# Substitutions in a minibinder against a Knr4/Smi1-like protein

We begin with two sequences, a Knr4/Smi1-like domain-containing protein from Rhodobacterales and an 81-residue minibinder designed against it.

Target: MFKDKDWHVQIGAAPTELDDLMAASGNSLPDDYLSFLSMSNGGEGPLSIDPLNLVLDDAAFVAETMRAGTFATFFPGLIVIGSNGAGEAIAFDFRRGEANGIVYFDVTNSDLSESIQPLAASFTELMSLVNPREA

Starting binder: MSEVERRIAEQERLKADPFLKRDPMVVILILTVLRLLKNEENALNWGAPEEKLRGHREAIAEHRDLLAESIEEHIAEEARR

The predicted pose of the binder on its target:
Amino acid sequence: MFKDKDWHVQIGAAPTELDDLMAASGNSLPDDYLSFLSMSNGGEGPLSIDPLNLVLDDAAFVAETMRAGTFATFFPGLIVIGSNGAGEAIAFDFRRGEANGIVYFDVTNSDLSESIQPLAASFTELMSLVNPREA
Amino acid sequence: MSEVERRIAEQERLKADPFLKRDPMVVILILTVLRLLKNEENALNWGAPEEKLRGHREAIAEHRDLLAESIEEHIAEEARR
């Protein structure tokens, strides 16, 4: 899981925090992501490909931003779950109604469609891109 | 209270401001700065090297500047109404 990865773990999400996130998302979020948050509620690690770093938001932050609806106004169909620690967000891609992988994009780019880049086919694949712990 | 905790608390107060809430881009940038502050807090807690912490701080500063610019534009737009 994290053992062989350069991943800086957080304490896992409480069941109530996961329930709140599931309620805020209408139960649309993938199970592998929710299971990961139960073991590490956020965290940070370098990625082997662009955007080169993953800083995962905790469950409460994701639920709050979804409930506010503000991201949906500018980034319809994307559910932001983290960033590269800078100006690029990392999100589940729901633009076709169901989860269709994970993308990253520049939150300040007014032309969102040209900013969106594919990152991984699933949350499990995203985590596989975290660099190994140095031996 | 640490410096980053104090800045998080200040950012949370901005999030609640009824005037700022009128502009969705201002809200996006308030939330972006809040996320970046939480990222720095977590990095401090796991003992990130100074180089990594510097990167977090630079990202925070950049987005605080963007937020300030967005607030000024919002104020100007509201003054024209």

The site on the target ran from a helical patch with aromatic F61, F71 and F74, past loop residues D57, G85 and A86, to strands carrying E44, N53 and V55, with H8 nearby. The binder laid helix 3 along this surface, while helix 4 faced E44 and the loops.

All the structures and effects on binding that follow were computed rather than measured, so take them as informed guesses. Each mutant was made from the current lead, the best design up to that point, and compared with it.

## K52P/A59N

K52P/A59N was strongly disfavored by the calculation. In the starting binder, K52 formed a salt bridge with target E44 and a hydrogen bond with target N53, while A59 rested on target A86. The mutant could not be placed reliably on the target. Proline removes the charge and can disturb a helix, and asparagine is bulkier than alanine, so either substitution could have contributed.

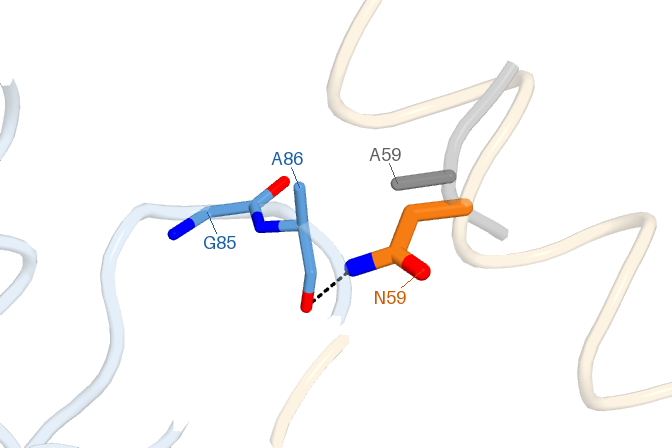
Binder A59N beside target G85 and A86, with the old side chain gray, the new one orange and target residues blue, as in all the close-ups. The close-ups each come from a single predicted structure, whose polar contacts are dashed; the discussion ignores those that don't recur across predictions.

## W46R

W46R was predicted to bind far more weakly than the starting design. The tryptophan, on helix 3, had packed against target H8, and with arginine there was no dependable binding pose. A broad, rigid ring may have offered that histidine a surface that a flexible, charged chain could not.

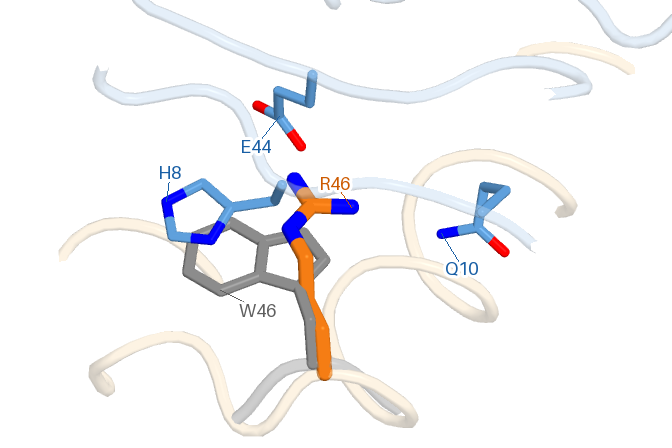
Binder W46R, laid onto the earlier design's pose, with target H8, Q10 and E44.

## P24N

P24N left predicted affinity about the same, so the starting design stayed. Here we were at the beginning of helix 3, where proline and asparagine both lay against target F74. That contact apparently did not require the proline ring.

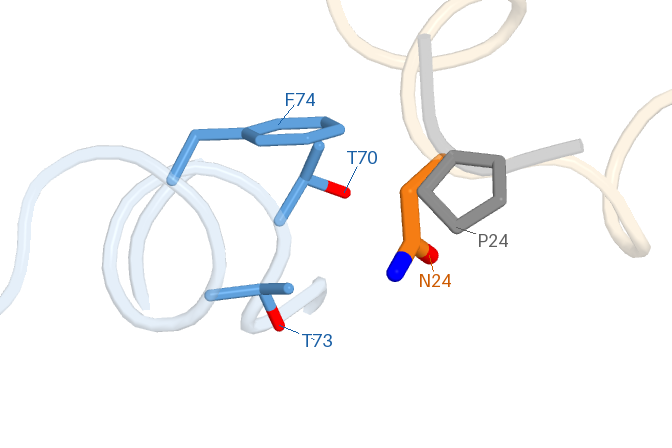
Binder P24N near target T70, T73 and F74.

## P24A/W46R

P24A/W46R was far inferior by the score. Binder A24 still met target F74. R46 kept contact with target H8 and even formed a salt bridge with target E44, while binder K52 lost its hydrogen bond to target N53. Since W46R had fared badly alone, it was the likelier cause. Notice that a new salt bridge did not rescue the mutant.

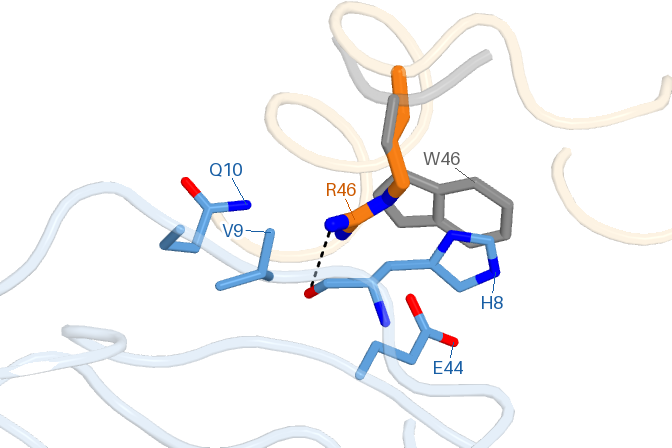
Binder W46R with target H8, V9, Q10 and E44.

## K52T

K52T was expected to reduce affinity. The lysine on helix 4 had reached both E44 and N53 of the target, whereas threonine made no lasting contact. This mutant isolated the position, and it suggested that a long, positively charged side chain suited the acidic partner across the interface.

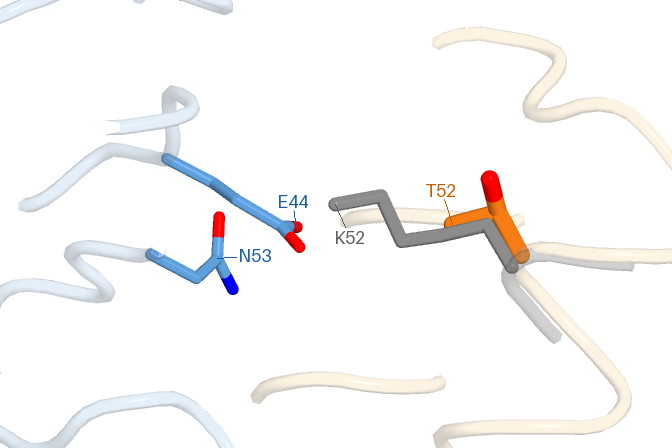
Binder K52T opposite target E44 and N53.

## H56Y

H56Y was predicted to bind more tightly, and it became the current lead. One helical turn from binder K52, histidine had hydrogen-bonded to target E44. Tyrosine kept that bond and also packed against target G85. Glycine leaves its backbone accessible, which plausibly gave the larger ring somewhere to rest.

Elsewhere, binder P24 gained contact with target T73, and binder L31 with target F61 and T70, although K52 gave up its bond to target N53.

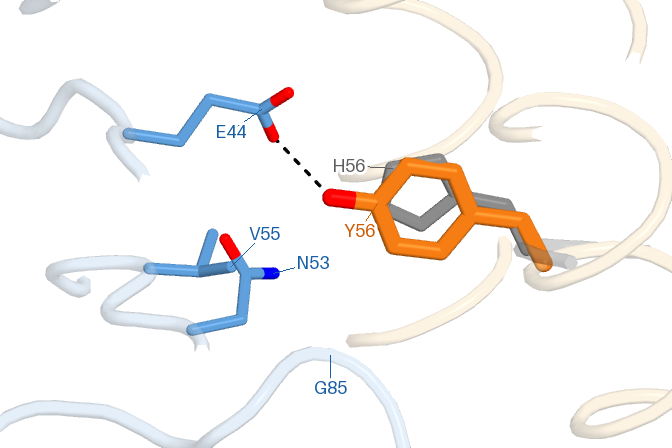
Binder H56Y with target E44, N53, V55 and G85.

## Y56T

Y56T was disfavored by the calculation, and tyrosine stayed. Threonine held neither the bond to target E44 nor the packing on G85. Contacts along helix 3 shifted too, with both gains and losses. Taken together, the residues tried here suggested that position 56 needed to reach E44 and benefited from covering G85 as well.

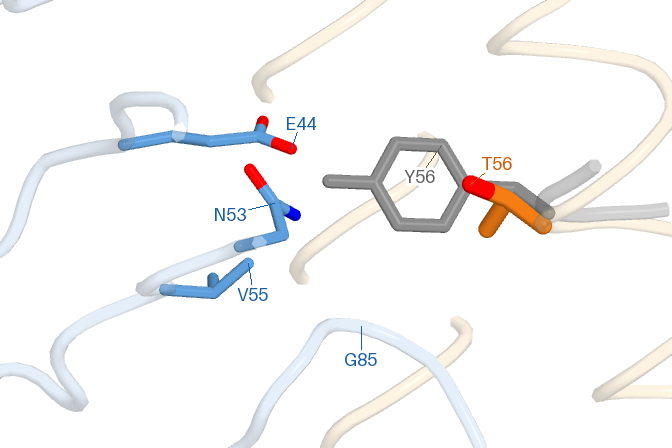
Binder Y56T with target E44, N53, V55 and G85.

## R35W

R35W was predicted to bind more weakly. In the middle of helix 3, arginine had formed a salt bridge with target D57 and lain against F61 and S83. Tryptophan hydrogen-bonded to D57 and spread over target F61, F71, V80, G82, S83 and A89, while binder L31 lost touch with F61. So a wider footprint was not enough, perhaps because the charge pair mattered more.

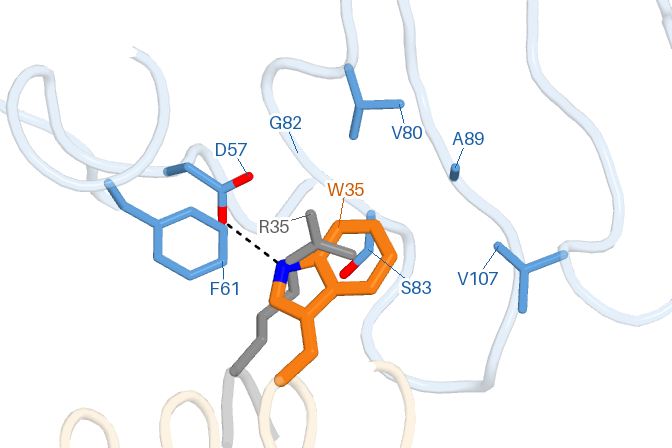
Binder R35W among target D57, F61, V80, G82, S83, A89 and V107.

## N39E

N39E was roughly neutral by the score and was not kept. Like asparagine, glutamate packed against target V55. It added a hydrogen bond to target S83, but brought a negative charge close to target D57, and those effects may have cancelled.

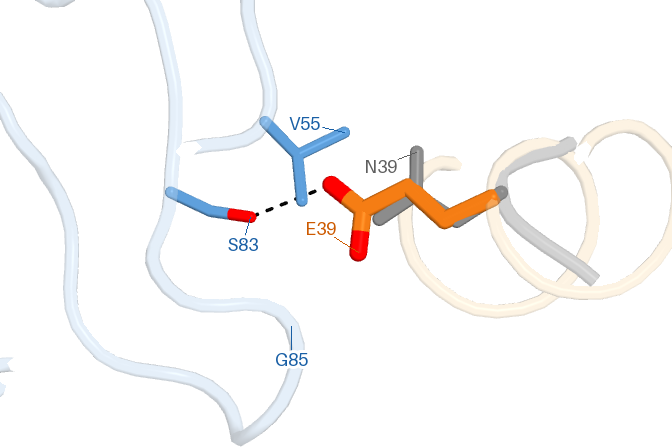
Binder N39E near target V55, S83 and G85.

## E40Y/E62K

E40Y/E62K was expected to enhance affinity, and both substitutions joined H56Y in the current lead. Yet neither position, on helices 3 and 4 respectively, made sustained contact with the target before or after. Binder K52 gained packing against target E44, while L36 lost target A86 and W46 lost E44.

These contacts did not explain the gain. Replacing the glutamates made the binder less negative, which might suit an acidic site, but we cannot credit either substitution separately.

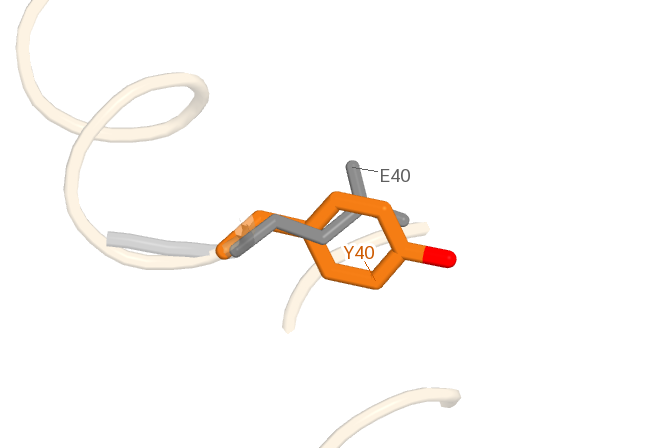
Binder E40Y, with no target residue close enough to be drawn.

## L29V/K52M

L29V/K52M was predicted to bind much more weakly. Binder L29 had only grazed target T108, and valine made no persistent contact. At position 52, lysine's salt bridge to target E44 and its bond to N53, present again in this lead, gave way to a faint touch on E44. Binder Y56 also lost packing on E44. Methionine has roughly lysine's length without its charge, which pointed to the charge, although L29V could have contributed.

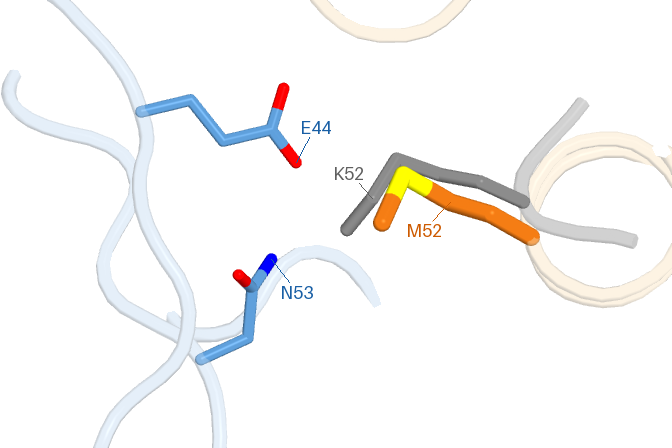
Binder K52M opposite target E44 and N53.

## V27L/N42P

The calculation strongly disfavored V27L/N42P. Leucine at binder position 27 made fuller contact with target T70 than valine had, and position 42 merely brushed target Q10 either way. Those contacts offered no explanation. A reasonable suspect was proline inside helix 3, since it cannot donate the backbone hydrogen bond a helix relies on, but it was not tested alone.

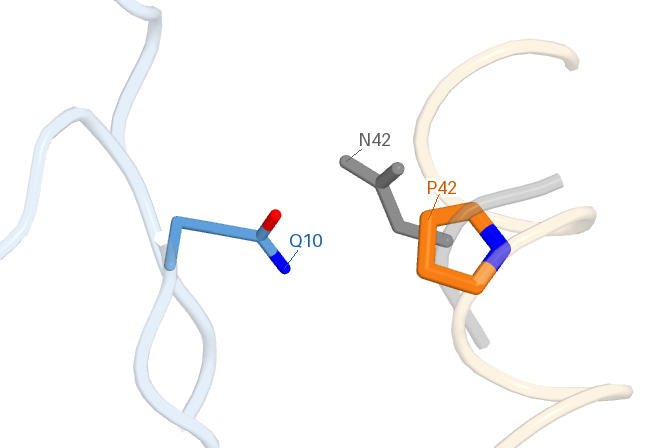
Binder N42P beside target Q10.

## N39T

With N39T, expected affinity hardly changed, and the current lead stood. Threonine preserved the packing against target V55. Binder W46 gained a hydrogen bond to target E44, and L34 and R35 gained packing, while K52 lost its packing on E44. Position 39 again seemed to accept a different polar residue.

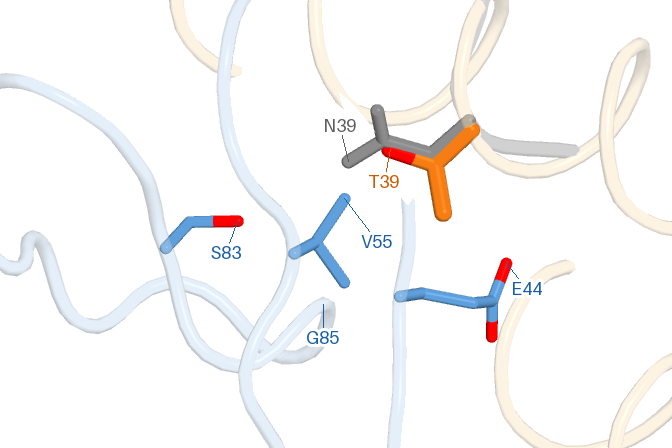
Binder N39T with target E44, V55, S83 and G85.

## N42R

N42R came out about level by the score and was set aside. Where asparagine had skimmed target Q10, the longer arginine packed against it and hydrogen-bonded to the backbone of target L56. Among other shifts, binder E12 came near the like-charged target E64, and Y56 lost packing on target E44. Such changes may have offset the local gain.

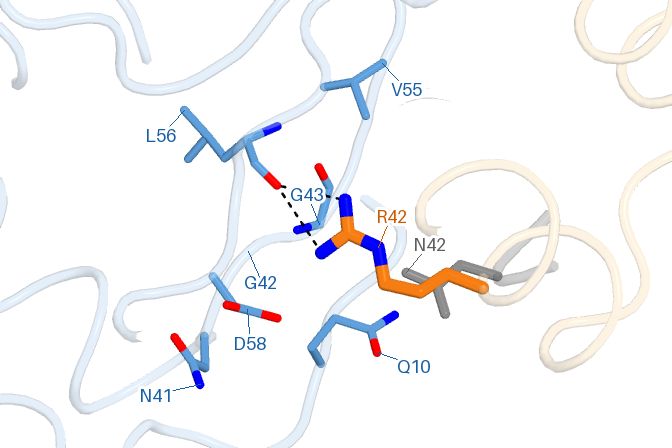
Binder N42R with target Q10, N41, G42, G43, V55, L56 and D58.

## L31G

L31G was favored by the calculation and was carried into the current lead. Leucine had packed against target F61 and T70, whereas glycine scarcely met F61. Its neighbors on helix 3 gained contacts, however: V27 with target T70, L34 with F61, and R35 with D57. Binder K15 lost its salt bridge to target E64.

You might not have expected this, because glycine usually costs a helix stability. Perhaps leucine's particular shape had kept its neighbors from settling against the target.

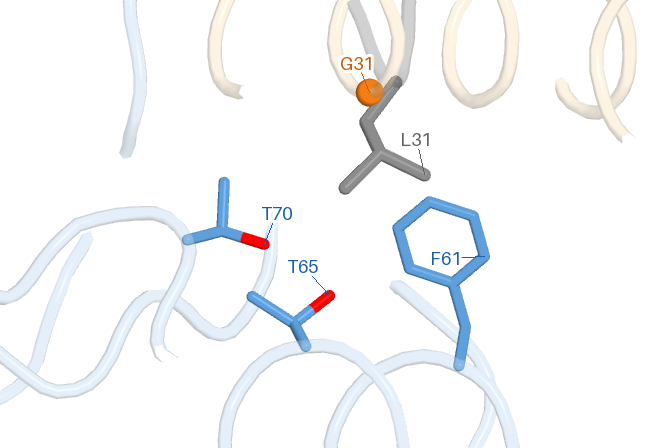
Binder L31G facing target F61, T65 and T70.

## N39L/K52L

N39L/K52L was expected to reduce affinity sharply. The leucines retained the packing on target V55 and E44 respectively, but the salt bridge to E44 vanished. Binder V27, I28 and L34 also lost contacts with the target's helical patch. The result fitted a need for charge at position 52, though we cannot separate out the effect of N39L.

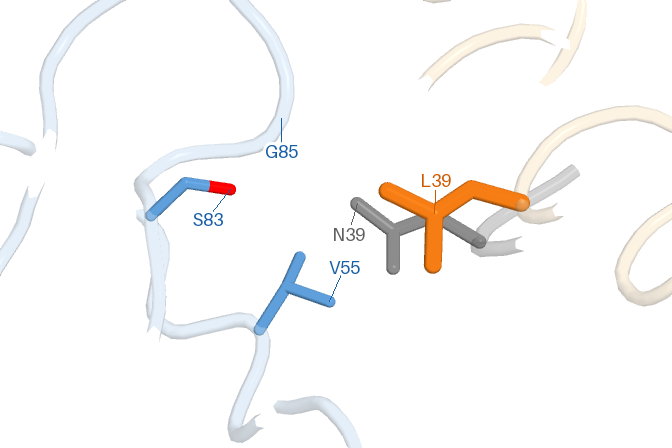
Binder N39L near target V55, S83 and G85.

## I28L

I28L was predicted to bind about as tightly as the current lead and was not adopted. Isoleucine had nestled among target T70, F71, F74, F75 and V107, and leucine kept only T70 and F71. Among other changes, binder T32 picked up V107, R35 reached F71, and K15 regained its salt bridge to target E64. Other residues may thus have compensated for the altered branching.

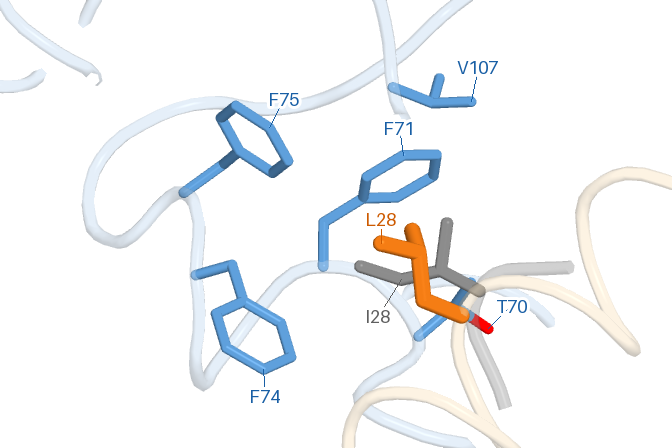
Binder I28L among target T70, F71, F74, F75 and V107.

## M25F/G31K

M25F/G31K was neither favored nor disfavored by the calculation, so the lead was unchanged. Binder F25 kept methionine's contact with target T108 but lost F74. Binder K31 reached well beyond glycine, packing against target F61, T65 and T70, with a salt bridge to E64 and a hydrogen bond to T65.

The substitutions may have offset each other, or both may have been neutral. Either way, position 31 could house a long side chain, so the result with L31G was probably more than a matter of size.

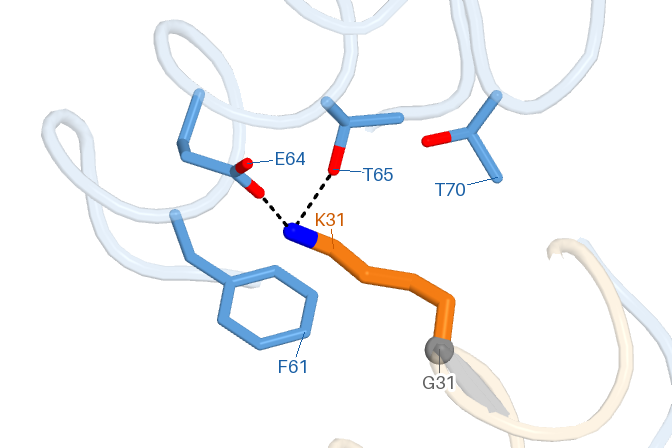
Binder G31K with target F61, E64, T65 and T70.

## L31G/E40Y/H56Y/E62K together

The best design overall combined H56Y, E40Y/E62K and L31G. It was far superior to the starting binder by the score, and its interface was predicted with confidence.

Final binder: MSEVERRIAEQERLKADPFLKRDPMVVILIGTVLRLLKNYENALNWGAPEEKLRGYREAIAKHRDLLAESIEEHIAEEARR

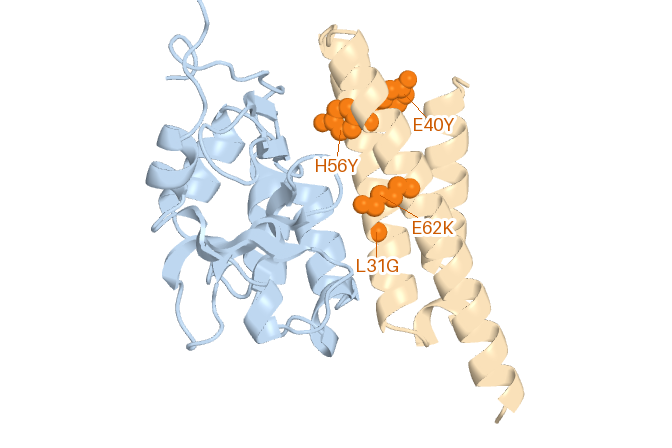
The whole final complex, with the target pale blue, the binder pale orange and the side chains that differ from the start as orange spheres.

So what did this target want? On binder helix 4, the predictions favored lysine at 52 to pair with target E44, and tyrosine at 56 to hydrogen-bond to that same glutamate while covering G85. On helix 3, they favored arginine at 35 opposite target D57 and tryptophan at 46 against target H8. Binder P24, M25, V27, I28 and L34 supplied nonpolar packing on the target's helical patch.

They also favored glycine over leucine at binder position 31, and the Y40 and K62 pair away from direct contact. Positions 24, 28, 39 and 42 each tolerated some change without a predicted gain.

The calculations argued against removing the charge at 52, shortening 56 to threonine, or putting tryptophan at 35 or arginine at 46. Proline at 42 or 52 looked risky too, although each was tested only in a pair. Above all, the predictions favored keeping well-matched partners for target E44, D57 and H8 over simply adding contacts.